# Shaping a minibinder for a GFO/IDH/MocA-like oxidoreductase

Target sequence: MNRAQGHAVFAYNNTDPQNIRNIAELGGGALMDIGCYPINVARMMFDAEPSDVHASIRRHPDFGTDVLTSAILDFDGRHATLTCSTQLEPDQRVHLLGTEGRLLVEIPFNIPPDQPTRILHTAGGTPPTAPRTEVIEVPAANQYRIQGELFSRAIRDGSPVPTPPDDALANMSVIERIFAIGDR

Starting binder, 72 residues: EKLFIEREIKIELDDDEKDLVASIYVKDDDGTKEYVLRTELRDKDDNVIGEYIITDKDYFLILNIFYLRFGP

A model of the two together, with the target as the first chain:
Amino acid sequence: MNRAQGHAVFAYNNTDPQNIRNIAELGGGALMDIGCYPINVARMMFDAEPSDVHASIRRHPDFGTDVLTSAILDFDGRHATLTCSTQLEPDQRVHLLGTEGRLLVEIPFNIPPDQPTRILHTAGGTPPTAPRTEVIEVPAANQYRIQGELFSRAIRDGSPVPTPPDDALANMSVIERIFAIGDR
Amino acid sequence: EKLFIEREIKIELDDDEKDLVASIYVKDDDGTKEYVLRTELRDKDDNVIGEYIITDKDYFLILNIFYLRFGP
Repeated sequence: MNRAQGHAVFAYNNTDPQNIRNIAELGGGALMDIGCYPINVARMMFDAEPSDVHASIRRHPDFGTDVLTSAILDFDGRHATLTCSTQLEPDQRVHLLGTEGRLLVEIPFNIPPDQPTRILHTAGGTPPTAPRTEVIEVPAANQYRIQGELFSRAIRDGSPVPTPPDDALANMSVIERIFAIGDR
Repeated sequence: EKLFIEREIKIELDDDEKDLVASIYVKDDDGTKEYVLRTELRDKDDNVIGEYIITDKDYFLILNIFYLRFGP
């Protein structure tokens, strides 16, 4: 993973001024609502916090929420890029690019609980016109039930929860850095 | 200004028809506002049999915990 680069997209299209996703004081905007997940994935994949951040933000003229946020997270020379939006055609993906190949996670953030999902592995050293791509099928799973069962066990046992608050603090710190740079 | 922020998710568990219920609300104690993420483990009769609570003055931190734990 030392030479892996990451690229993520998470977008949907919602222009309803009454929707909480378009209300800033309720945590609306692309970065808070959906950009937090690409950030979390990047931090998990590199097992680090970014050493530097670059960003560009477009805000809705009336709502004040960010409708399009793009960022570069620098992990000491390894890059994760992300784009999130509340007003684009729906899409999501995580693409990991290395010197030996690439991985594409087709539905990284809100998998359907009743359908399998795919990870595409494309081997390095093949021409771009004839790539060798292996499909890795991930069986259908209800991720919320799985997370809930683990959290329930932690509550009953009095043990550490699987999603510690300190990770959310670190994630929120990156979000705040993106806003600070992008609002310049 | 008072904001009543209610975010709730209910996750039905396989274990003995239990539910996990997580919600965000405002706790206002004589002008001191705190935001609470309360996660309850409930049995099949809707009795609370366990809980985990995080409280903070920063709404967006509480919301980010909720998203990373229970969303998208």

The target was a GFO/IDH/MocA-like oxidoreductase domain-containing protein from Actinomycetota, or possibly one domain of it. The binder's helix lay along a largely hydrophobic target surface that included Leu26, Met32, Tyr37, Ala168 and Met172, with Asp33 and Thr163 as polar partners. Its strands covered the target helix bearing Arg145, Gly148, Phe151 and Arg156.

All structures and outcomes here came from prediction, and none was measured in a laboratory. Each round made substitutions in the best design so far.

## Round 1: Leu61Gln/Gly71Val

With Leu61Gln/Gly71Val, computed binding went down sharply. Leu61, on the binder's helix, had rested against target Ala168 and Leu169, while Gly71 in the tail only grazed target Tyr37 and Tyr144. The variant could not be placed reliably. A polar amide may have suited the hydrophobic patch poorly, or valine may have stiffened the tail.

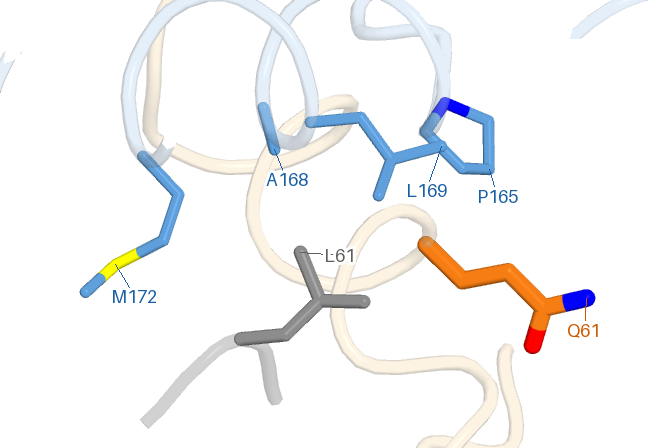
Leu61Gln overlaid on the earlier pose, with the old side chain gray, the new one orange, and target residues including Ala168 and Leu169 blue. Throughout, dashed lines are the polar contacts of just the one model drawn; only those that persist from model to model count as bonds in the text.

## Round 2: Leu13Phe

Leu13Phe sent computed binding far down. This leucine in the binder's first strand had packed against target Gly148 and Glu149. Glycine lets a partner come close to the helix backbone, so a rigid ring may have been too bulky, although no dependable pose emerged to show it.

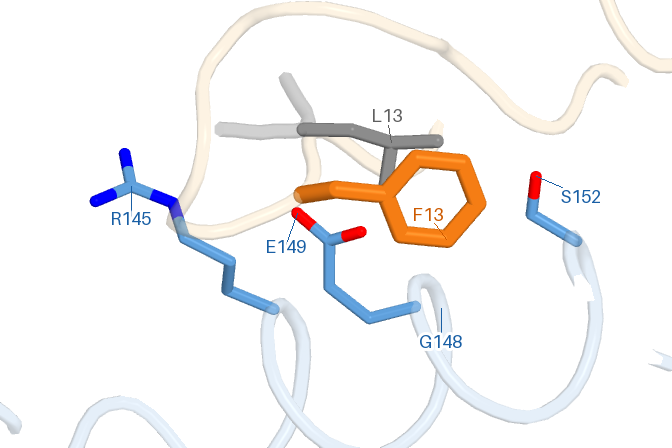
Leu13Phe overlaid on the earlier pose, near target Gly148 and Glu149.

## Round 3: Thr39Arg/Phe60Met

Computed binding fell steeply with Thr39Arg/Phe60Met. The binder's Thr39, in the third strand, had touched target Phe151, and its helical Phe60 had covered target Gly27, Met32 and Met172. The variant's placement was uncertain. Either a long, charged side chain at a snug contact or the loss of a flat ring could have been responsible.

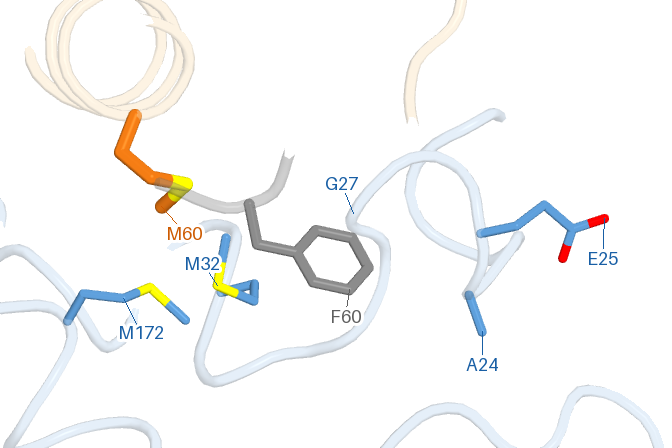
Phe60Met overlaid on the earlier pose, near target Gly27, Met32 and Met172.

## Round 4: Leu63Tyr

Leu63Tyr brought a large drop in computed binding. From the binder's helix, the leucine had reached target Gly27 and Met32. Tyrosine is larger and ends in a hydroxyl, which perhaps fitted badly there, but no convincing complex was predicted. The starting design remained the best so far.

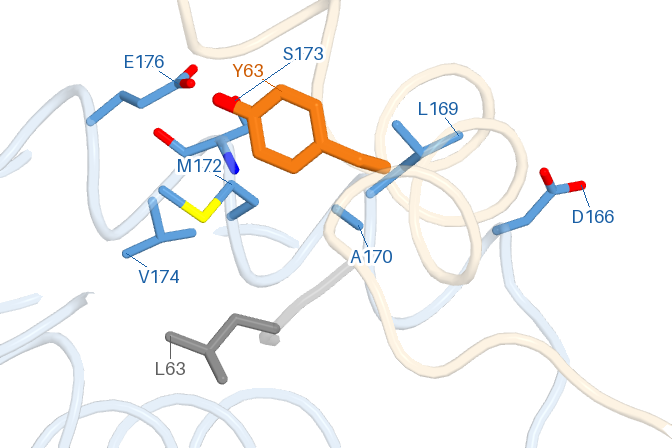
Leu63Tyr overlaid on the earlier pose, with target Leu169, Met172 and Glu176.

## Round 5: Tyr67Lys

With Tyr67Lys, computed binding went up. The helical tyrosine had lain against target Met32, Cys36 and Tyr37 and hydrogen-bonded to Asp33. Lysine kept the packing and backbone hydrogen bond with target Tyr37, formed a salt bridge with Asp33, and bonded to that residue's backbone too. Pairing the charges probably outweighed the loss of the ring. Lys67 was carried forward.

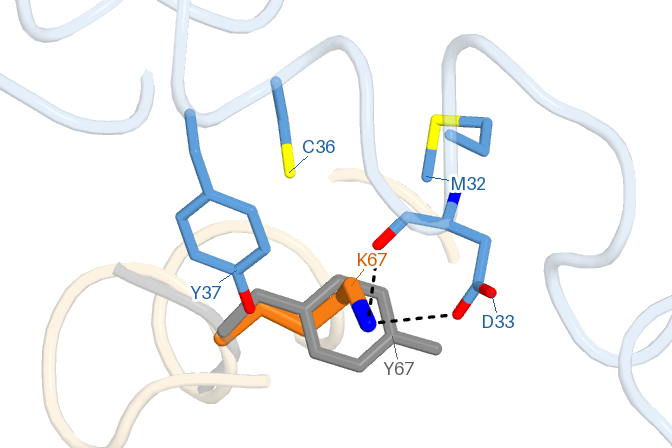
Tyr67Lys with target Met32, Asp33, Cys36 and Tyr37.

## Round 6: Ile11Trp

Ile11Trp lowered computed binding. In the binder's first strand, isoleucine had touched target Tyr144 and Gly148, whereas tryptophan reached only Tyr144. Neighbouring binder Glu12 also lost its backbone hydrogen bond to target Arg145, suggesting that the large indole nudged the strand out of place.

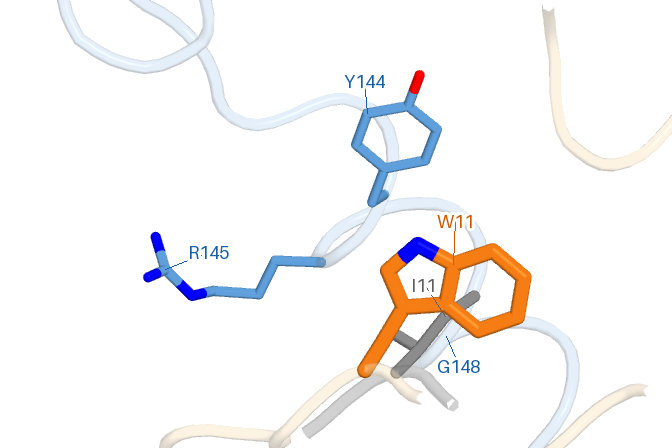
Ile11Trp with target Tyr144, Arg145 and Gly148.

## Round 7: Leu41Gln/Phe70Tyr

Computed binding went far down after Leu41Gln/Phe70Tyr. Binder Leu41, in the third strand, had leaned on target Ser152 and Arg156, while Phe70 at the end of the binder's helix only brushed target Tyr144. Both substitutions added polarity, but they came together and gave no reliable pose, so neither could be singled out.

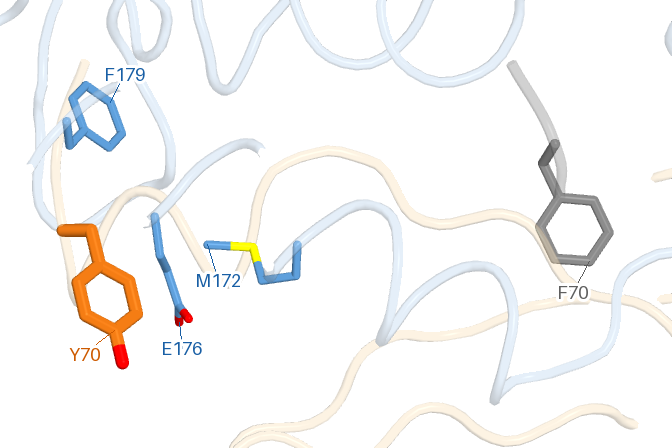
Phe70Tyr overlaid on the earlier pose, with target Met172, Glu176 and Phe179.

## Round 8: Phe70Met

Phe70Met alone cut computed binding heavily. Both the old and new side chains made only glancing contact with target Tyr144, so the contacts did not explain the loss. The ring may have helped to hold the end of the binder's helix in shape.

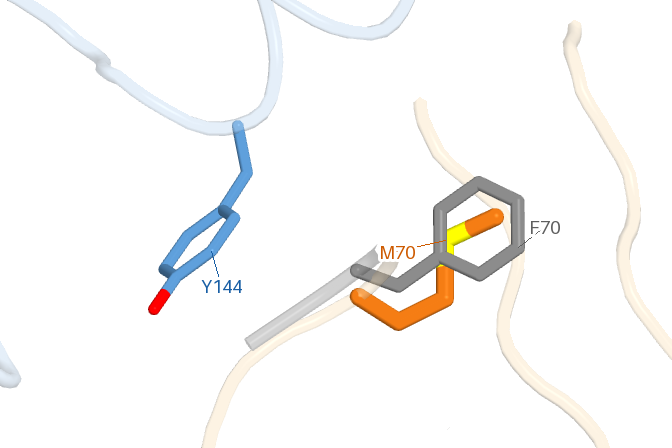
Phe70Met beside target Tyr144.

## Round 9: Pro72Val

Pro72Val left computed binding about level. The binder's terminal proline had nestled against target Phe10, Tyr37 and Asn110. Valine instead made a backbone hydrogen bond to Tyr37, and binder Gly71 switched its own bond from target Tyr37 to Tyr144. The tail seemed able to rearrange at little cost. Proline stayed.

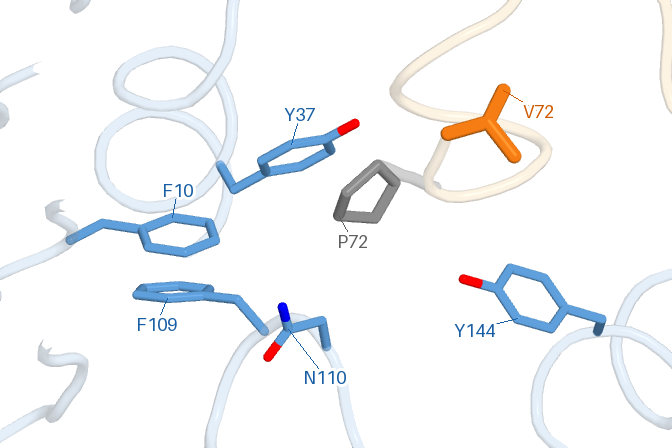
Pro72Val with target Phe10, Tyr37, Asn110 and Tyr144.

## Round 10: Tyr59Leu

A steep fall in computed binding followed Tyr59Leu. The tyrosine, at the start of the binder's helix, had rested on target Leu26. Leucine is hydrophobic too, yet the variant had no trustworthy placement, and the cause remained unclear.

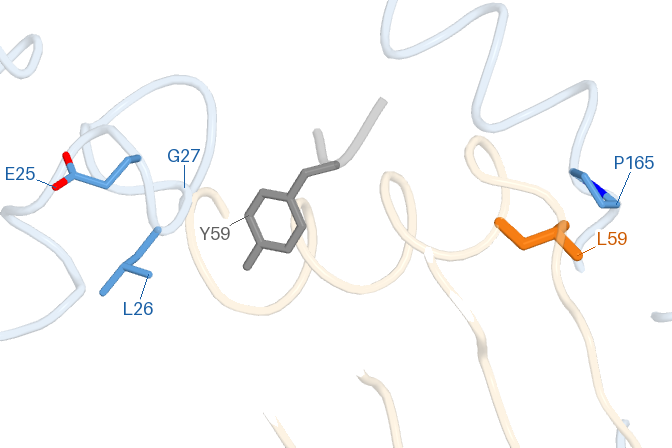
Tyr59Leu overlaid on the earlier pose, near target Glu25, Leu26 and Gly27.

## Round 11: Arg69Asn

Arg69Asn sent computed binding far up. Like arginine, asparagine at this helix position packed against target Phe151 and Thr163 and bonded to the Thr163 backbone, although the bond to the threonine side chain was lost. On either side, binder Leu68 gained contact with target Thr163, and binder Phe70 with target Phe151. The shorter, neutral side chain probably let the helix end settle closer. Asn69 was kept alongside Lys67.

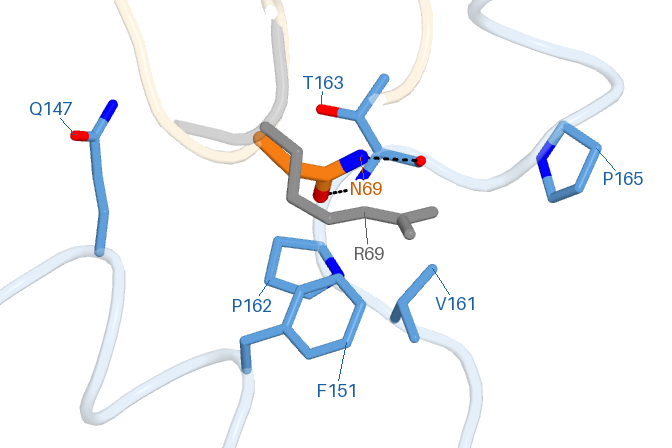
Arg69Asn with target Gln147, Phe151 and Thr163.

## Round 12: Asp15Glu/Tyr59Ala

Computed binding hardly moved with Asp15Glu/Tyr59Ala, and neither was kept. In a binder loop, Asp15 had scarcely reached target Glu149. The longer glutamate formed a salt bridge with target Arg156 but also approached the like charge of Glu149.

Binder Ala59 lost the contact with target Leu26, which binder Ile5 picked up. The tyrosine thus appeared dispensable in this setting, so loss of its ring was an incomplete explanation for round 10.

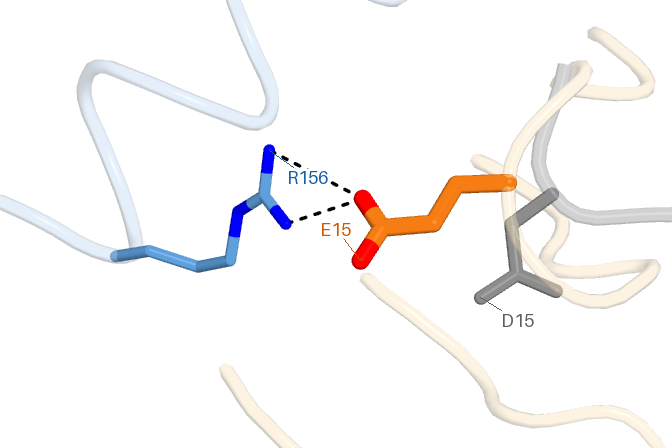
Asp15Glu beside target Arg156.

## Round 13: Leu13Arg/Glu51Tyr

Leu13Arg/Glu51Tyr drove computed binding down sharply. Binder Leu13 had sat on target Gly148 and Glu149, while Glu51 in the fourth strand had just skimmed target Ile155. Neither replacement held a steady contact. The binder shifted, losing backbone hydrogen bonds to target Arg145 and Glu149 and the packing of its Leu20 on target Phe151. Round 2 made position 13 the likelier culprit, though this pair could not establish that.

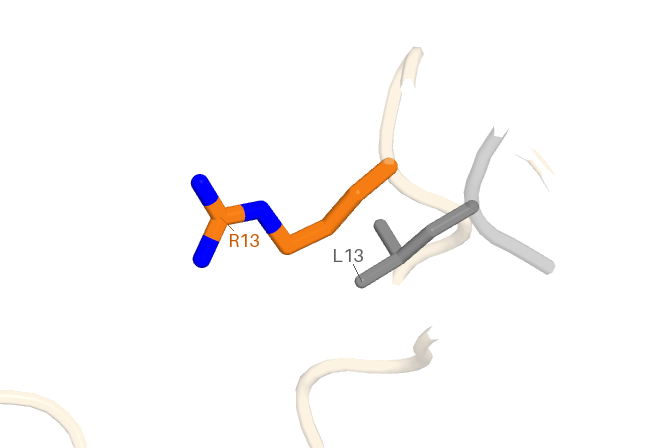
Leu13Arg with the old binder overlaid on the new pose and no target residue near enough to draw.

## Round 14: Ile5Phe/Asn64Gln

Computed binding rose with Ile5Phe/Asn64Gln. Position 5, in the binder's first strand, had no stable target contact before or after. On the helix, Asn64 had bonded to the backbone of target Ala168. Glutamine, one methylene longer, packed against target Ala168 and Met172 and hydrogen-bonded to Asn171.

The first strand's contacts changed too, with binder Glu12 trading a backbone bond to target Arg145 for a salt bridge. Glutamine's reach was a plausible cause, but neither substitution was tested alone. Both were carried forward.

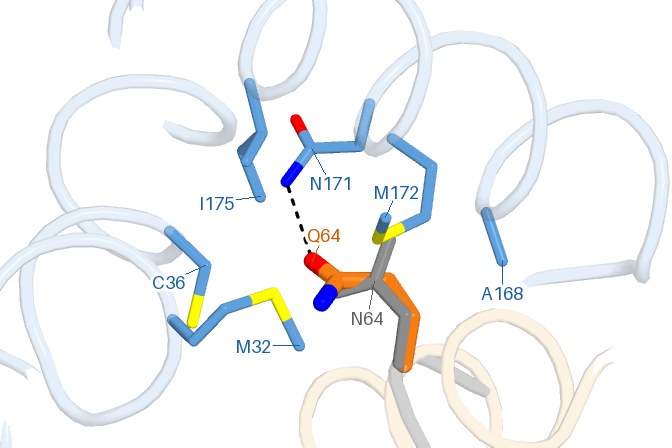
Asn64Gln with target Ala168, Asn171 and Met172.

## Round 15: Ile11Val/Glu12Asn

After Ile11Val/Glu12Asn, computed binding was essentially unchanged. Valine preserved the first strand's packing on target Gly148 and Glu149. Asparagine gave up the salt bridge with target Arg145 but retained the backbone bond to Glu149, suggesting that close fit mattered more here than charge. The pair was not adopted.

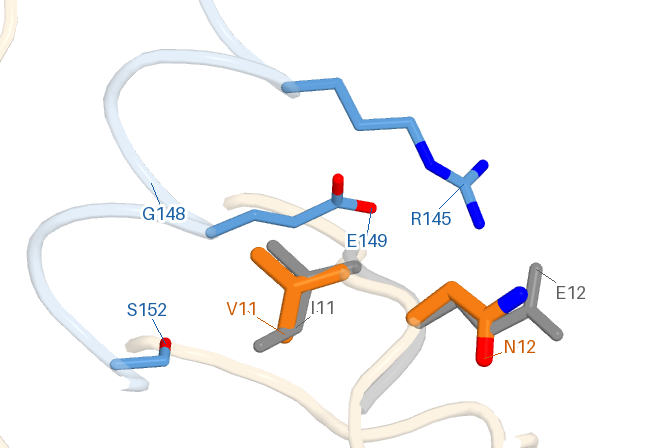
Ile11Val/Glu12Asn with target Arg145, Gly148 and Glu149.

## Round 16: Thr39Ala

Thr39Ala made little difference to computed binding. Alanine touched target Phe151 from the third strand just as threonine had, so a small side chain without a hydroxyl appeared sufficient. Threonine was retained.

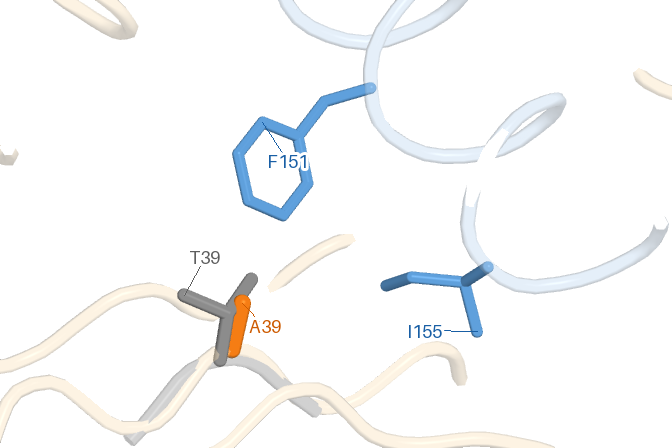
Thr39Ala with target Phe151 and Ile155.

## The resulting design

The best design overall came from round 14 and carried Ile5Phe/Asn64Gln/Tyr67Lys/Arg69Asn. Its computed binding was far above that of the start, and its interface was confidently predicted.

Final sequence: EKLFFEREIKIELDDDEKDLVASIYVKDDDGTKEYVLRTELRDKDDNVIGEYIITDKDYFLILQIFKLNFGP

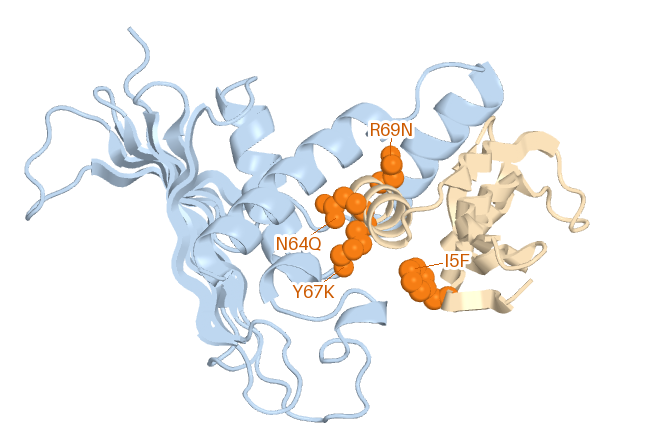
The final complex, with the target pale blue, the binder pale orange, and side chains that differ from the start as orange spheres.

## What this target wants from a binder

Along the binder's helix, the predictions favored hydrophobic packing interspersed with well-matched polar groups. Phe60, Leu61, Ile65 and Leu68 covered the surface around target Met32, Ala168 and Met172. Position 67 did better with a positive lysine facing target Asp33, and position 69 with a short, neutral amide beside target Thr163. Glutamine at 64, reaching target Asn171, was favored together with phenylalanine at 5.

On the strands, the predictions favored aliphatic side chains at 11 and 13 against the target helix, while binder Leu20, Tyr52 and a small residue at 39 met target Phe151. Binder positions 12, 15 and 72 tolerated the changes tried.

The single substitutions to avoid, by these predictions, were aromatic rings at 11, 13 or 63, leucine at 59 and methionine at 70. Arginine at 13 or 39 and glutamine at 41 or 61 also appeared in strongly disfavored designs, but only in pairs, so their individual cost remained uncertain.